User: I have a nanobody designed against a methyltransferase from Paraburkholderia. How does it sit on the target?

Target: MKDGQIDANLRALYRALRPGGILGVEEHRARPGTALQQMIDTGYVTKDYVIEHAKAAGFTLSGRSEINADTRDTKDYPHGVWSLPSTYTGGDVDRARYAAIGESDRMTLKFVKAQ

Starting design: QVQLQESGGGLVQAGGSLRLSCTASGRTFKFDAMGWFRQAPGKDREFVAAIMSGFIYLDNAGSVKGRFTISRDNAKNTVYLQMNSLKPEDTAVYYCAAFDSEGDDDPDFFKYWGQGTQVTVSS

Modelled complex:
């Protein structure tokens, strides 16, 4: 995920919504403080990064949930988040380990277009 | 050449439900976003909902708030629109649309379109 691309995408989606429209985010969650280059390389992003960029595009945070949290996700894989099911970018390497983890640890956020 | 194929439209009584599907095919692709628009007779095309990698969904509030849910099956390159509590004013042609990362700040953010599927909600 490229930094400049997220802003362009968020701005375009903001323009498509009418006032009161909802942006729901379910995204692979990096540990707090993860550097931008590591987020790009691994596909995990911090919650603060998502909130900061959504607000910059004009969205207002209206809710959050831990419903998609997964403490088994160690976030330290050679192929980043794409090592996990169902992508399995590493193929058969460590496949049983990745299958046991399942889906990534994910943030769940809700934003609104207020105006 | 990229193709988007909608299915699941039809006639339903008010209060009923429909699930629309849109499958992308034609070449190796993973769209950054897929979503739905609708156009009722005599009205402008209206954004309904979209889902994209890294931002799972958008839901255009107002006429559809709380009644429609978008989801995606990445293994099948398919996006779904679950429509519940349907009302006669939901009657429209529903279009699947897709965006790839080659786009820019063009107002026509979604560059690929299906032919549409008719949804008719009787009172």
């Amino acid at each position: 995920m490229k930094d400049g691309q997220i802003d362009a995408n968020l701005r375009a989606l903001y323009r498509a919504l009418r006032p009161g429209g909802i942006l729901g985010v379910e995204e692979h969650r990096a540990r707090p403080g993860t550097a931008l280059q590591q987020m790009i390389d691994t596909g995990y992003v911090t919650k603060d990064y998502v909130i900061e960029h959504a607000k910059a595009a004009g969205f207002t945070l209206s809710g959050r949930s831990e419903i998609n949290a997964d403490t088994r996700d160690t976030k330290d894989y050679p192929h980043g988040v794409w090592s996990l099911p169902s992508t399995y970018t590493g193929g058969d390497v460590d496949r049983a380990r990745y299958a046991a983890i399942g889906e990534s640890d994910r943030m769940t956020l809700k934003f609104v277009k207020a105006q | 050449q990229v193709q988007l194929q909608e299915s699941g439209g039809g006639l339903v009584q008010a209060g009923g439900s429909l699930r629309l599907s849109c499958t992308a095919s034609g070449r190796t692709f993973k769209f950054d976003a897929m979503g739905w628009f609708r156009q009722a007779p005599g009205k402008d095309r209206e954004f309904v909902a979209a889902i994209m990698s890294g931002f799972i969904y958008l839901d255009n509030a107002g006429s559809v708030k709380g009644r429609f849910t978008i989801s995606r099956d990445n293994a099948k390159n398919t996006v779904y629109l679950q429509m519940n509590s349907l009302k006669p004013e939901d009657t429209a042609v529903y279009y699947c649309a897709a965006f790839d990362s080659e786009g820019d700040d063009d107002p026509d953010f979604f560059k690929y379109w299906g032919q549409g599927t008719q949804v008719t909600v009787s009172s």

Reply: All structures and effects on binding here are computed predictions, not measurements. Numbering is sequential along each chain.

The binder's CDR2 runs alongside a target strand: Ile56 and Tyr57 form backbone hydrogen bonds with target Gly24, and Asp59 with target Ile22. Binder Phe47, Met52, Phe55, Leu58 and Phe109 lie against a target helix and its neighbours, while framework Glu46 and Ser63 make polar contacts with target Arg18. This is our first template, the best design so far, on which mutations are made.

User: Phe109 in CDR3 rests on target Ala12 and Leu13. Say we engineer Phe109→Leu into the binder. Gain, loss, or no real change in binding?

Reply: No real change is predicted, so the template stays. Leucine reaches only target Ala12. Binder Ser101 gains contact with target Gln5, and binder Glu46 loses its salt bridge. A smaller hydrophobic residue seems adequate.

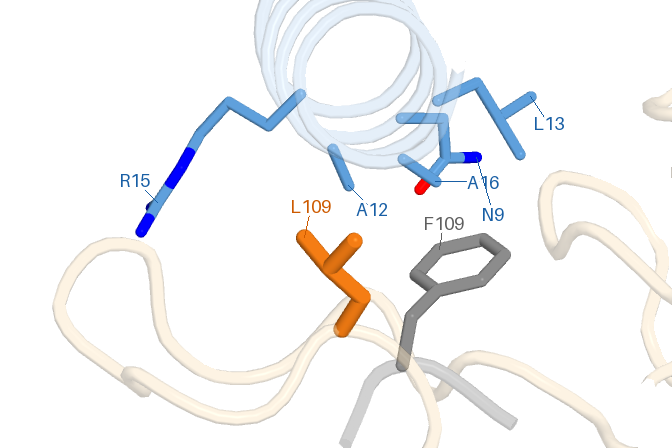
Phe109→Leu, with the old side chain gray, the new one orange, and target residues including Ala12 and Leu13 blue. Here and below, any dashes link polar atoms that lie close in one sampled model; the text follows the consensus of the predictions, so the two can differ.

User: Met52 in CDR2 touches target Asn9 and Leu13. Would Met52→Gly make a stronger or a weaker candidate?

Reply: Neither; it is predicted to be equivalent, and Met52 stays. Glycine makes no lasting contact, suggesting that this packing contributes little in the present pose.

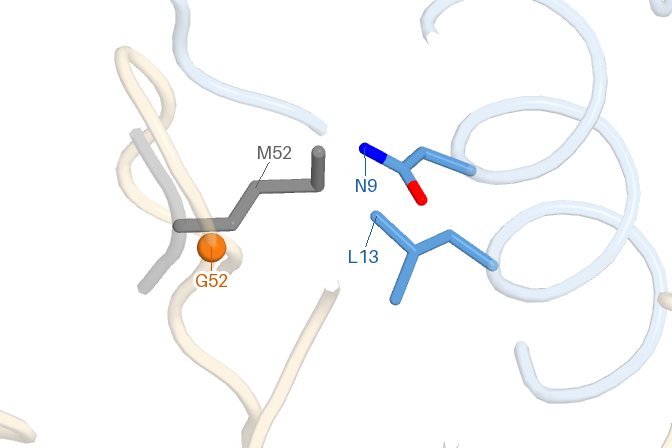
Met52→Gly beside target Asn9 and Leu13.

User: Phe55 in CDR2 lies against target Ile6, Leu23 and Val25. Gain, loss or no change from Phe55→Asp?

Reply: No change in predicted binding, so it is not kept. Aspartate touches target Glu26 instead, and binder Ser101 hydrogen-bonds to target Gln5, perhaps offsetting the lost hydrophobic packing.

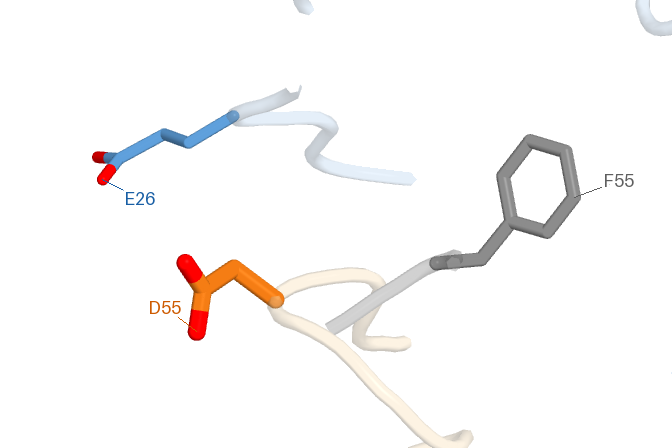
Phe55→Asp beside target Glu26, with the old binder laid onto the new pose.

User: Ser101 in CDR3 only grazes target Gln5. I'm worried Ser101→His might wreck binding. Should I be?

Reply: No, it is predicted to leave binding alone, and the template stands. Histidine also just brushes target Gln5, so its ring apparently adds little, though some CDR2 contacts shift.

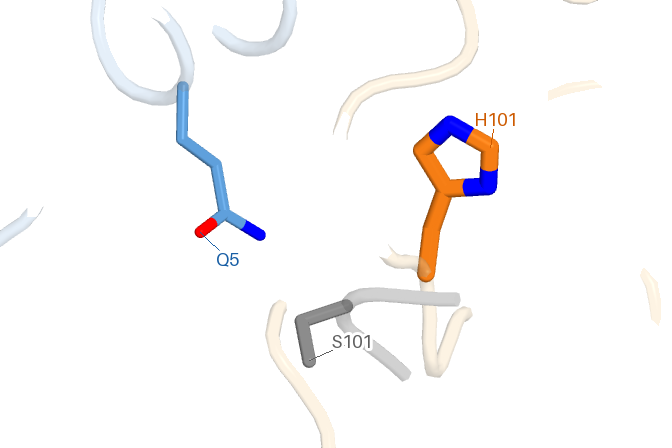
Ser101→His beside target Gln5.

User: Would you expect Phe55→Pro, replacing the ring on target Ile6, Leu23 and Val25, to help this binder engage?

Reply: No, it is expected to hinder engagement and is dropped. No reliable pose emerges. Since aspartate is tolerated, the likely trouble is the backbone: proline lacks an amide hydrogen and suits strand pairing poorly.

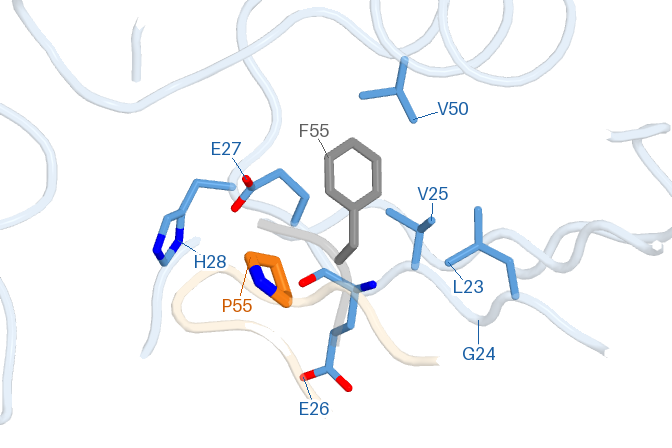
Phe55→Pro laid onto the earlier pose, near target Leu23 through His28 and Val50.

User: Asp59 in CDR2 pairs its backbone with target Ile22. Say we introduce Asp59→Glu. Gain, loss, or no real change?

Reply: A predicted gain, and this becomes the template. Glutamate keeps the same bond. Binder Phe55 leaves target Ile6 and Val25 to touch target Glu26 and pair with its backbone. Longer strand pairing may help, though the contacts don't show why glutamate encourages it.

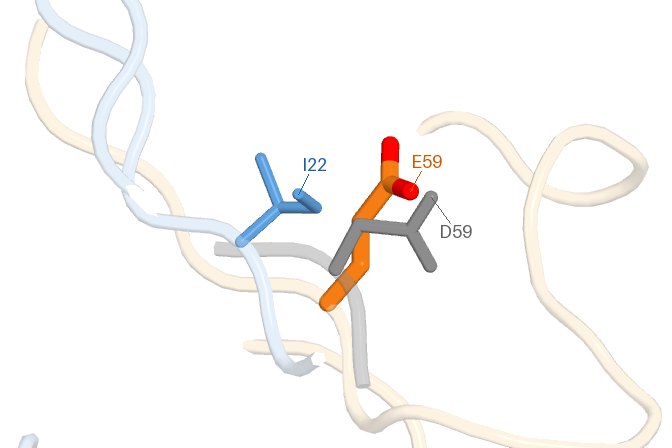
Asp59→Glu beside target Ile22.

User: Leu58 in CDR2 nestles among target Leu13, Leu17 and Leu23. Is Leu58→His a stronger or a weaker candidate?

Reply: Weaker, by prediction, so Leu58 stays. The design cannot be placed with confidence. A polar ring probably fits badly among these leucines.

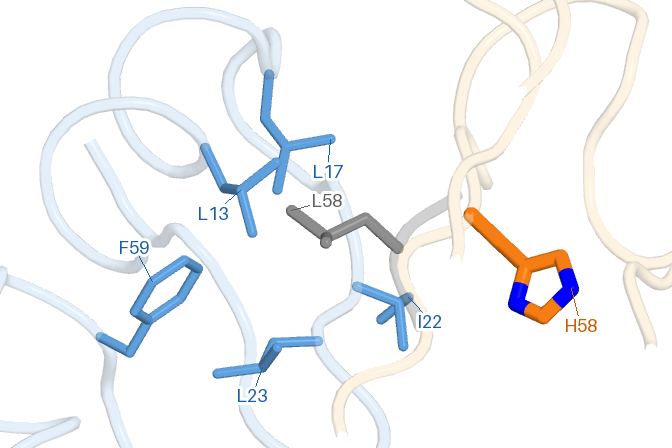
Leu58→His laid onto the earlier pose, near target Leu13, Leu17 and Leu23.

User: Binder Phe55 pairs with target Glu26, and Pro107 in CDR3 skims target Arg15. Gain, loss or no change from Phe55→Val with Pro107→Ala?

Reply: A predicted loss, and neither is kept. There is no dependable pose to inspect. Valine's branching might crowd the strand, or alanine might loosen CDR3, but their effects cannot be separated.

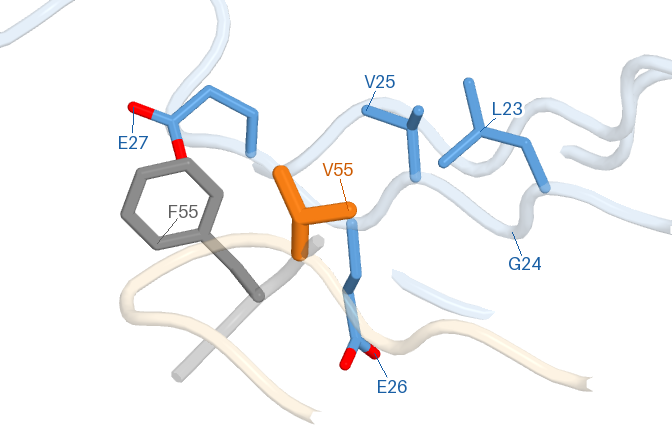
Phe55→Val near target Leu23 through Glu27.

User: Binder Tyr57 and Glu59 pair with target Gly24 and Ile22, while binder Pro107 hardly reaches target Arg15. Should I worry about combining Tyr57→Phe, Glu59→Ile and Pro107→Glu?

Reply: Yes, binding is predicted to worsen, so the template holds. The pose is uncertain. Lost polar groups in CDR2 or added charge in CDR3 could be responsible, but no single mutation can be blamed.

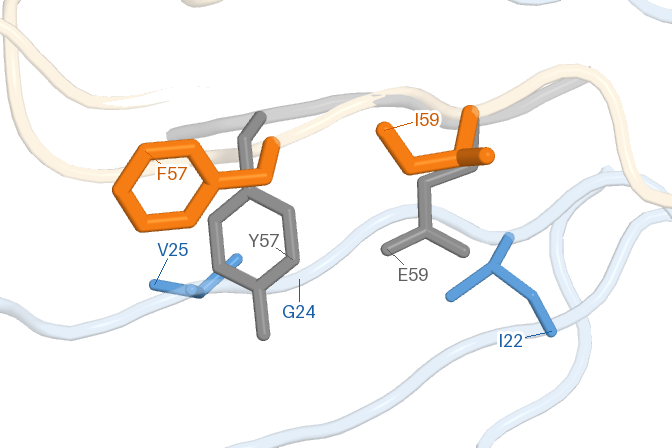
Tyr57→Phe and Glu59→Ile laid onto the earlier pose, near target Ile22, Gly24 and Val25.

User: Binder Tyr57 both touches and pairs with target Gly24. Would you expect Tyr57→Val alone to help?

Reply: No, modelled engagement seems unaffected, and tyrosine stays. Valine preserves the backbone bond, which suggests the ring is dispensable in this pose.

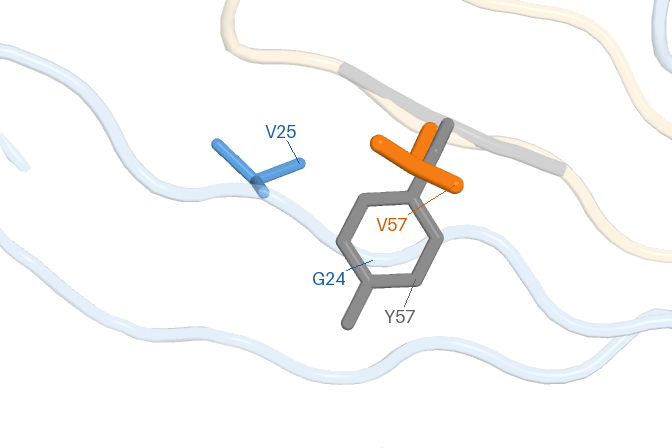
Tyr57→Val beside target Gly24 and Val25.

User: Ile56 in CDR2 leans on target Val25, and binder Pro107 still grazes target Arg15. Say we make Ile56→Gln and Pro107→Gln. Gain, loss, or no real change?

Reply: A computed loss, so both are discarded. No trustworthy pose results. Losing a hydrophobic, strand-favoring residue could explain it, but so could losing the proline, a change shared with the other unfavorable combinations.

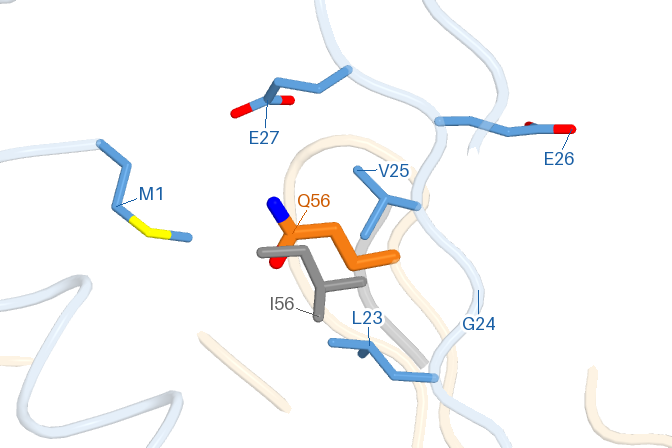
Ile56→Gln near target Met1 and Leu23 through Glu27.

User: Ser53 in CDR2 has no consistent target contact, and Phe99 in CDR3 just brushes target Asn9. Would Ser53→Gly with Phe99→Ile be stronger or weaker?

Reply: Stronger, the prediction says, making this the template. Gly53 still has no steady partner, but Ile99 settles against target Asn9 and Ala12. CDR1 joins in: Phe31 touches target Met1, while Asp32 and the Ala33 backbone hydrogen-bond to target Asn9. Binder Tyr57 loses its packing on target Gly24. A smaller side chain and a more flexible loop may let the helix sit closer, though neither mutation can take sole credit.

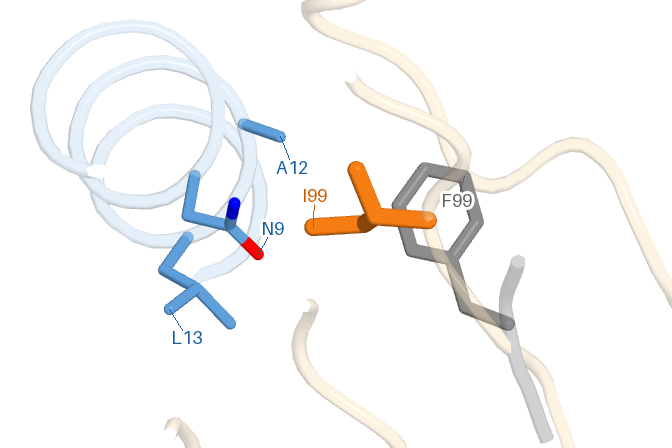
Phe99→Ile beside target Asn9, Ala12 and Leu13.

User: Binder Phe55 still touches and pairs with target Glu26. Gain, loss or no change from Phe55→Met?

Reply: No change is predicted, and the template stays. Methionine reproduces both contacts, consistent with the backbone mattering more than the ring.

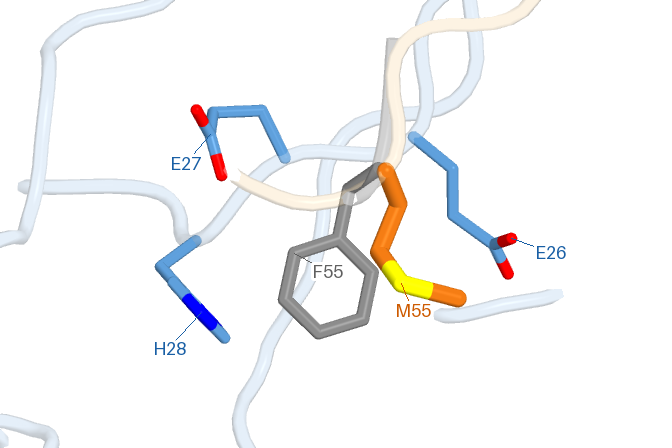
Phe55→Met beside target Glu26, Glu27 and His28.

User: Binder Ser101 now sits against target Gln5 and hydrogen-bonds to it. I'm worried about Ser101→Phe. Should I be?

Reply: Yes, binding is predicted to worsen, so serine stays. Phenylalanine scarcely touches target Gln5. Binder Glu102 and Ala33 lose hydrogen bonds to target Gln5 and Asn9, and binder Phe31 leaves target Met1. Histidine is tolerated in the starting design, where this contact is loose, but here a bulky ring probably disrupts a closer, polar fit.

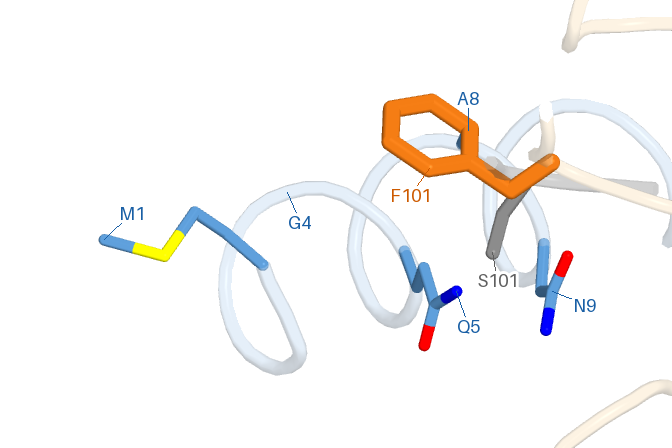
Ser101→Phe near target Met1, Gln5, Ala8 and Asn9.

User: Binder Tyr57 now has only its backbone bond to target Gly24. Would you expect Tyr57→Val to help on this template?

Reply: Yes, it is predicted to help, and it is carried forward. Valine lies against target Leu13 and Leu17, while binder Leu58 pairs with target Ile22 and binder Asn60 touches it. The strand appears to slip, turning valine toward the hydrophobic patch. The same mutation is neutral without Gly53 and Ile99, so its benefit seems to depend on that background.

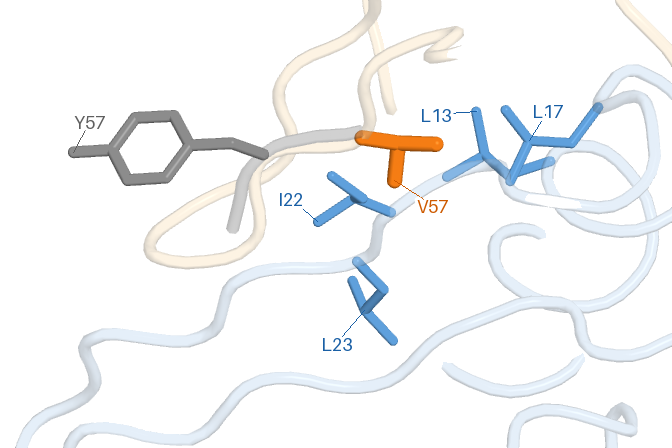
Tyr57→Val near target Leu13, Leu17, Ile22 and Leu23, with the old binder laid onto the new pose.

User: Binder Phe55 now contacts target Ile6, Leu10, Leu23, Val25, Glu27 and Val50. Binder Leu58 pairs with target Ile22, and binder Glu59 makes a salt bridge and a hydrogen bond with target Arg18. Say we combine Phe55→Met, Leu58→Trp and Glu59→Asp. Gain, loss, or no real change?

Reply: A predicted gain, giving a new template. Met55 touches target Val25, Glu27 and Val50, with a backbone hydrogen bond to that glutamate. Trp58 pairs with target Gly24 and stretches across it to Glu26. Asp59 keeps the salt bridge and touches target Leu17.

Binder Ile56 and Asn60 now pair with target Glu26 and Ile22, and binder Val57 reaches target Leu23, although binder Ala33 and Phe47 lose some packing. The strand seems to shift register again, gaining a regular ladder of backbone bonds. No individual mutation's share is isolated.

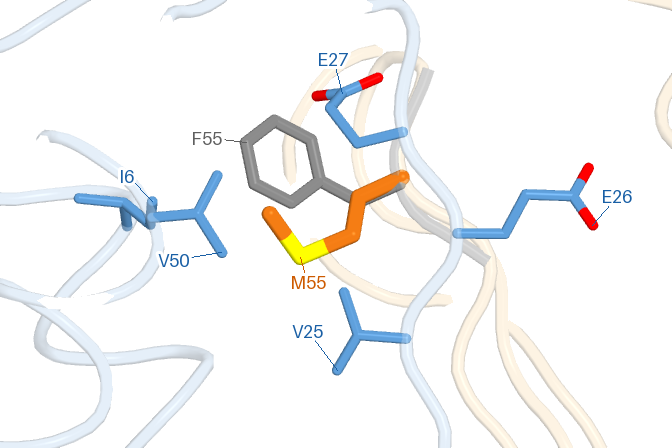
Phe55→Met near target Val25, Glu27 and Val50, with the old binder laid onto the new pose.

User: Which design comes out best overall?

Reply: This latest one, which has a confidently modelled interface and is predicted to be far better than the start. It carries Ser53→Gly, Phe55→Met, Tyr57→Val, Leu58→Trp and Phe99→Ile, with position 59 back at aspartate.

Final design: QVQLQESGGGLVQAGGSLRLSCTASGRTFKFDAMGWFRQAPGKDREFVAAIMGGMIVWDNAGSVKGRFTISRDNAKNTVYLQMNSLKPEDTAVYYCAAIDSEGDDDPDFFKYWGQGTQVTVSS

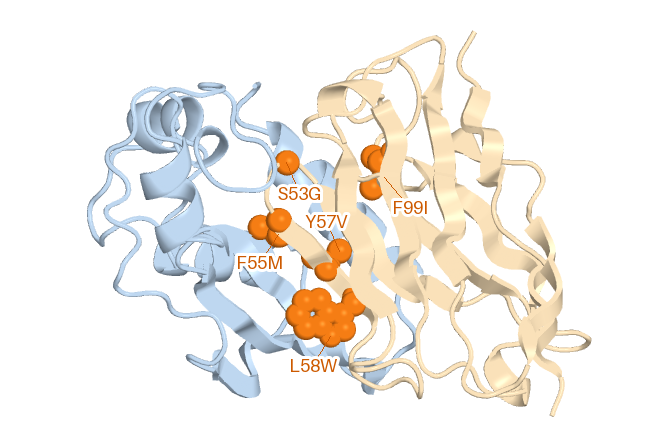
The whole final complex, with the target pale blue, the binder pale orange, and side chains that differ from the start as orange spheres.

User: So what does this target want from a binder?

Reply: The predictions favor a CDR2 strand whose positions 56, 58 and 60 pair with the backbone of target Glu26, Gly24 and Ile22. Hydrophobic binder side chains support it: Met55 near target Val25 and Val50, Val57 against target Leu13 and Leu23, and Trp58 across the strand. An acidic residue at binder position 59 meets target Arg18.

Along the helix, they favor a compact hydrophobic Ile99 in the binder, accompanied by Gly53, and small polar partners, Asp32 and Ser101, for target Asn9 and Gln5. Binder Asp106 and Asp108 add salt bridges to target Arg15 and Arg11, though no mutation tests them.

In the binder, they disfavor proline at 55, histidine at 58 when it faces the target's leucines, and a bulky ring at 101 once that contact is close. Replacing Ile56 or Pro107 calls for caution, although that evidence comes only from combined mutations.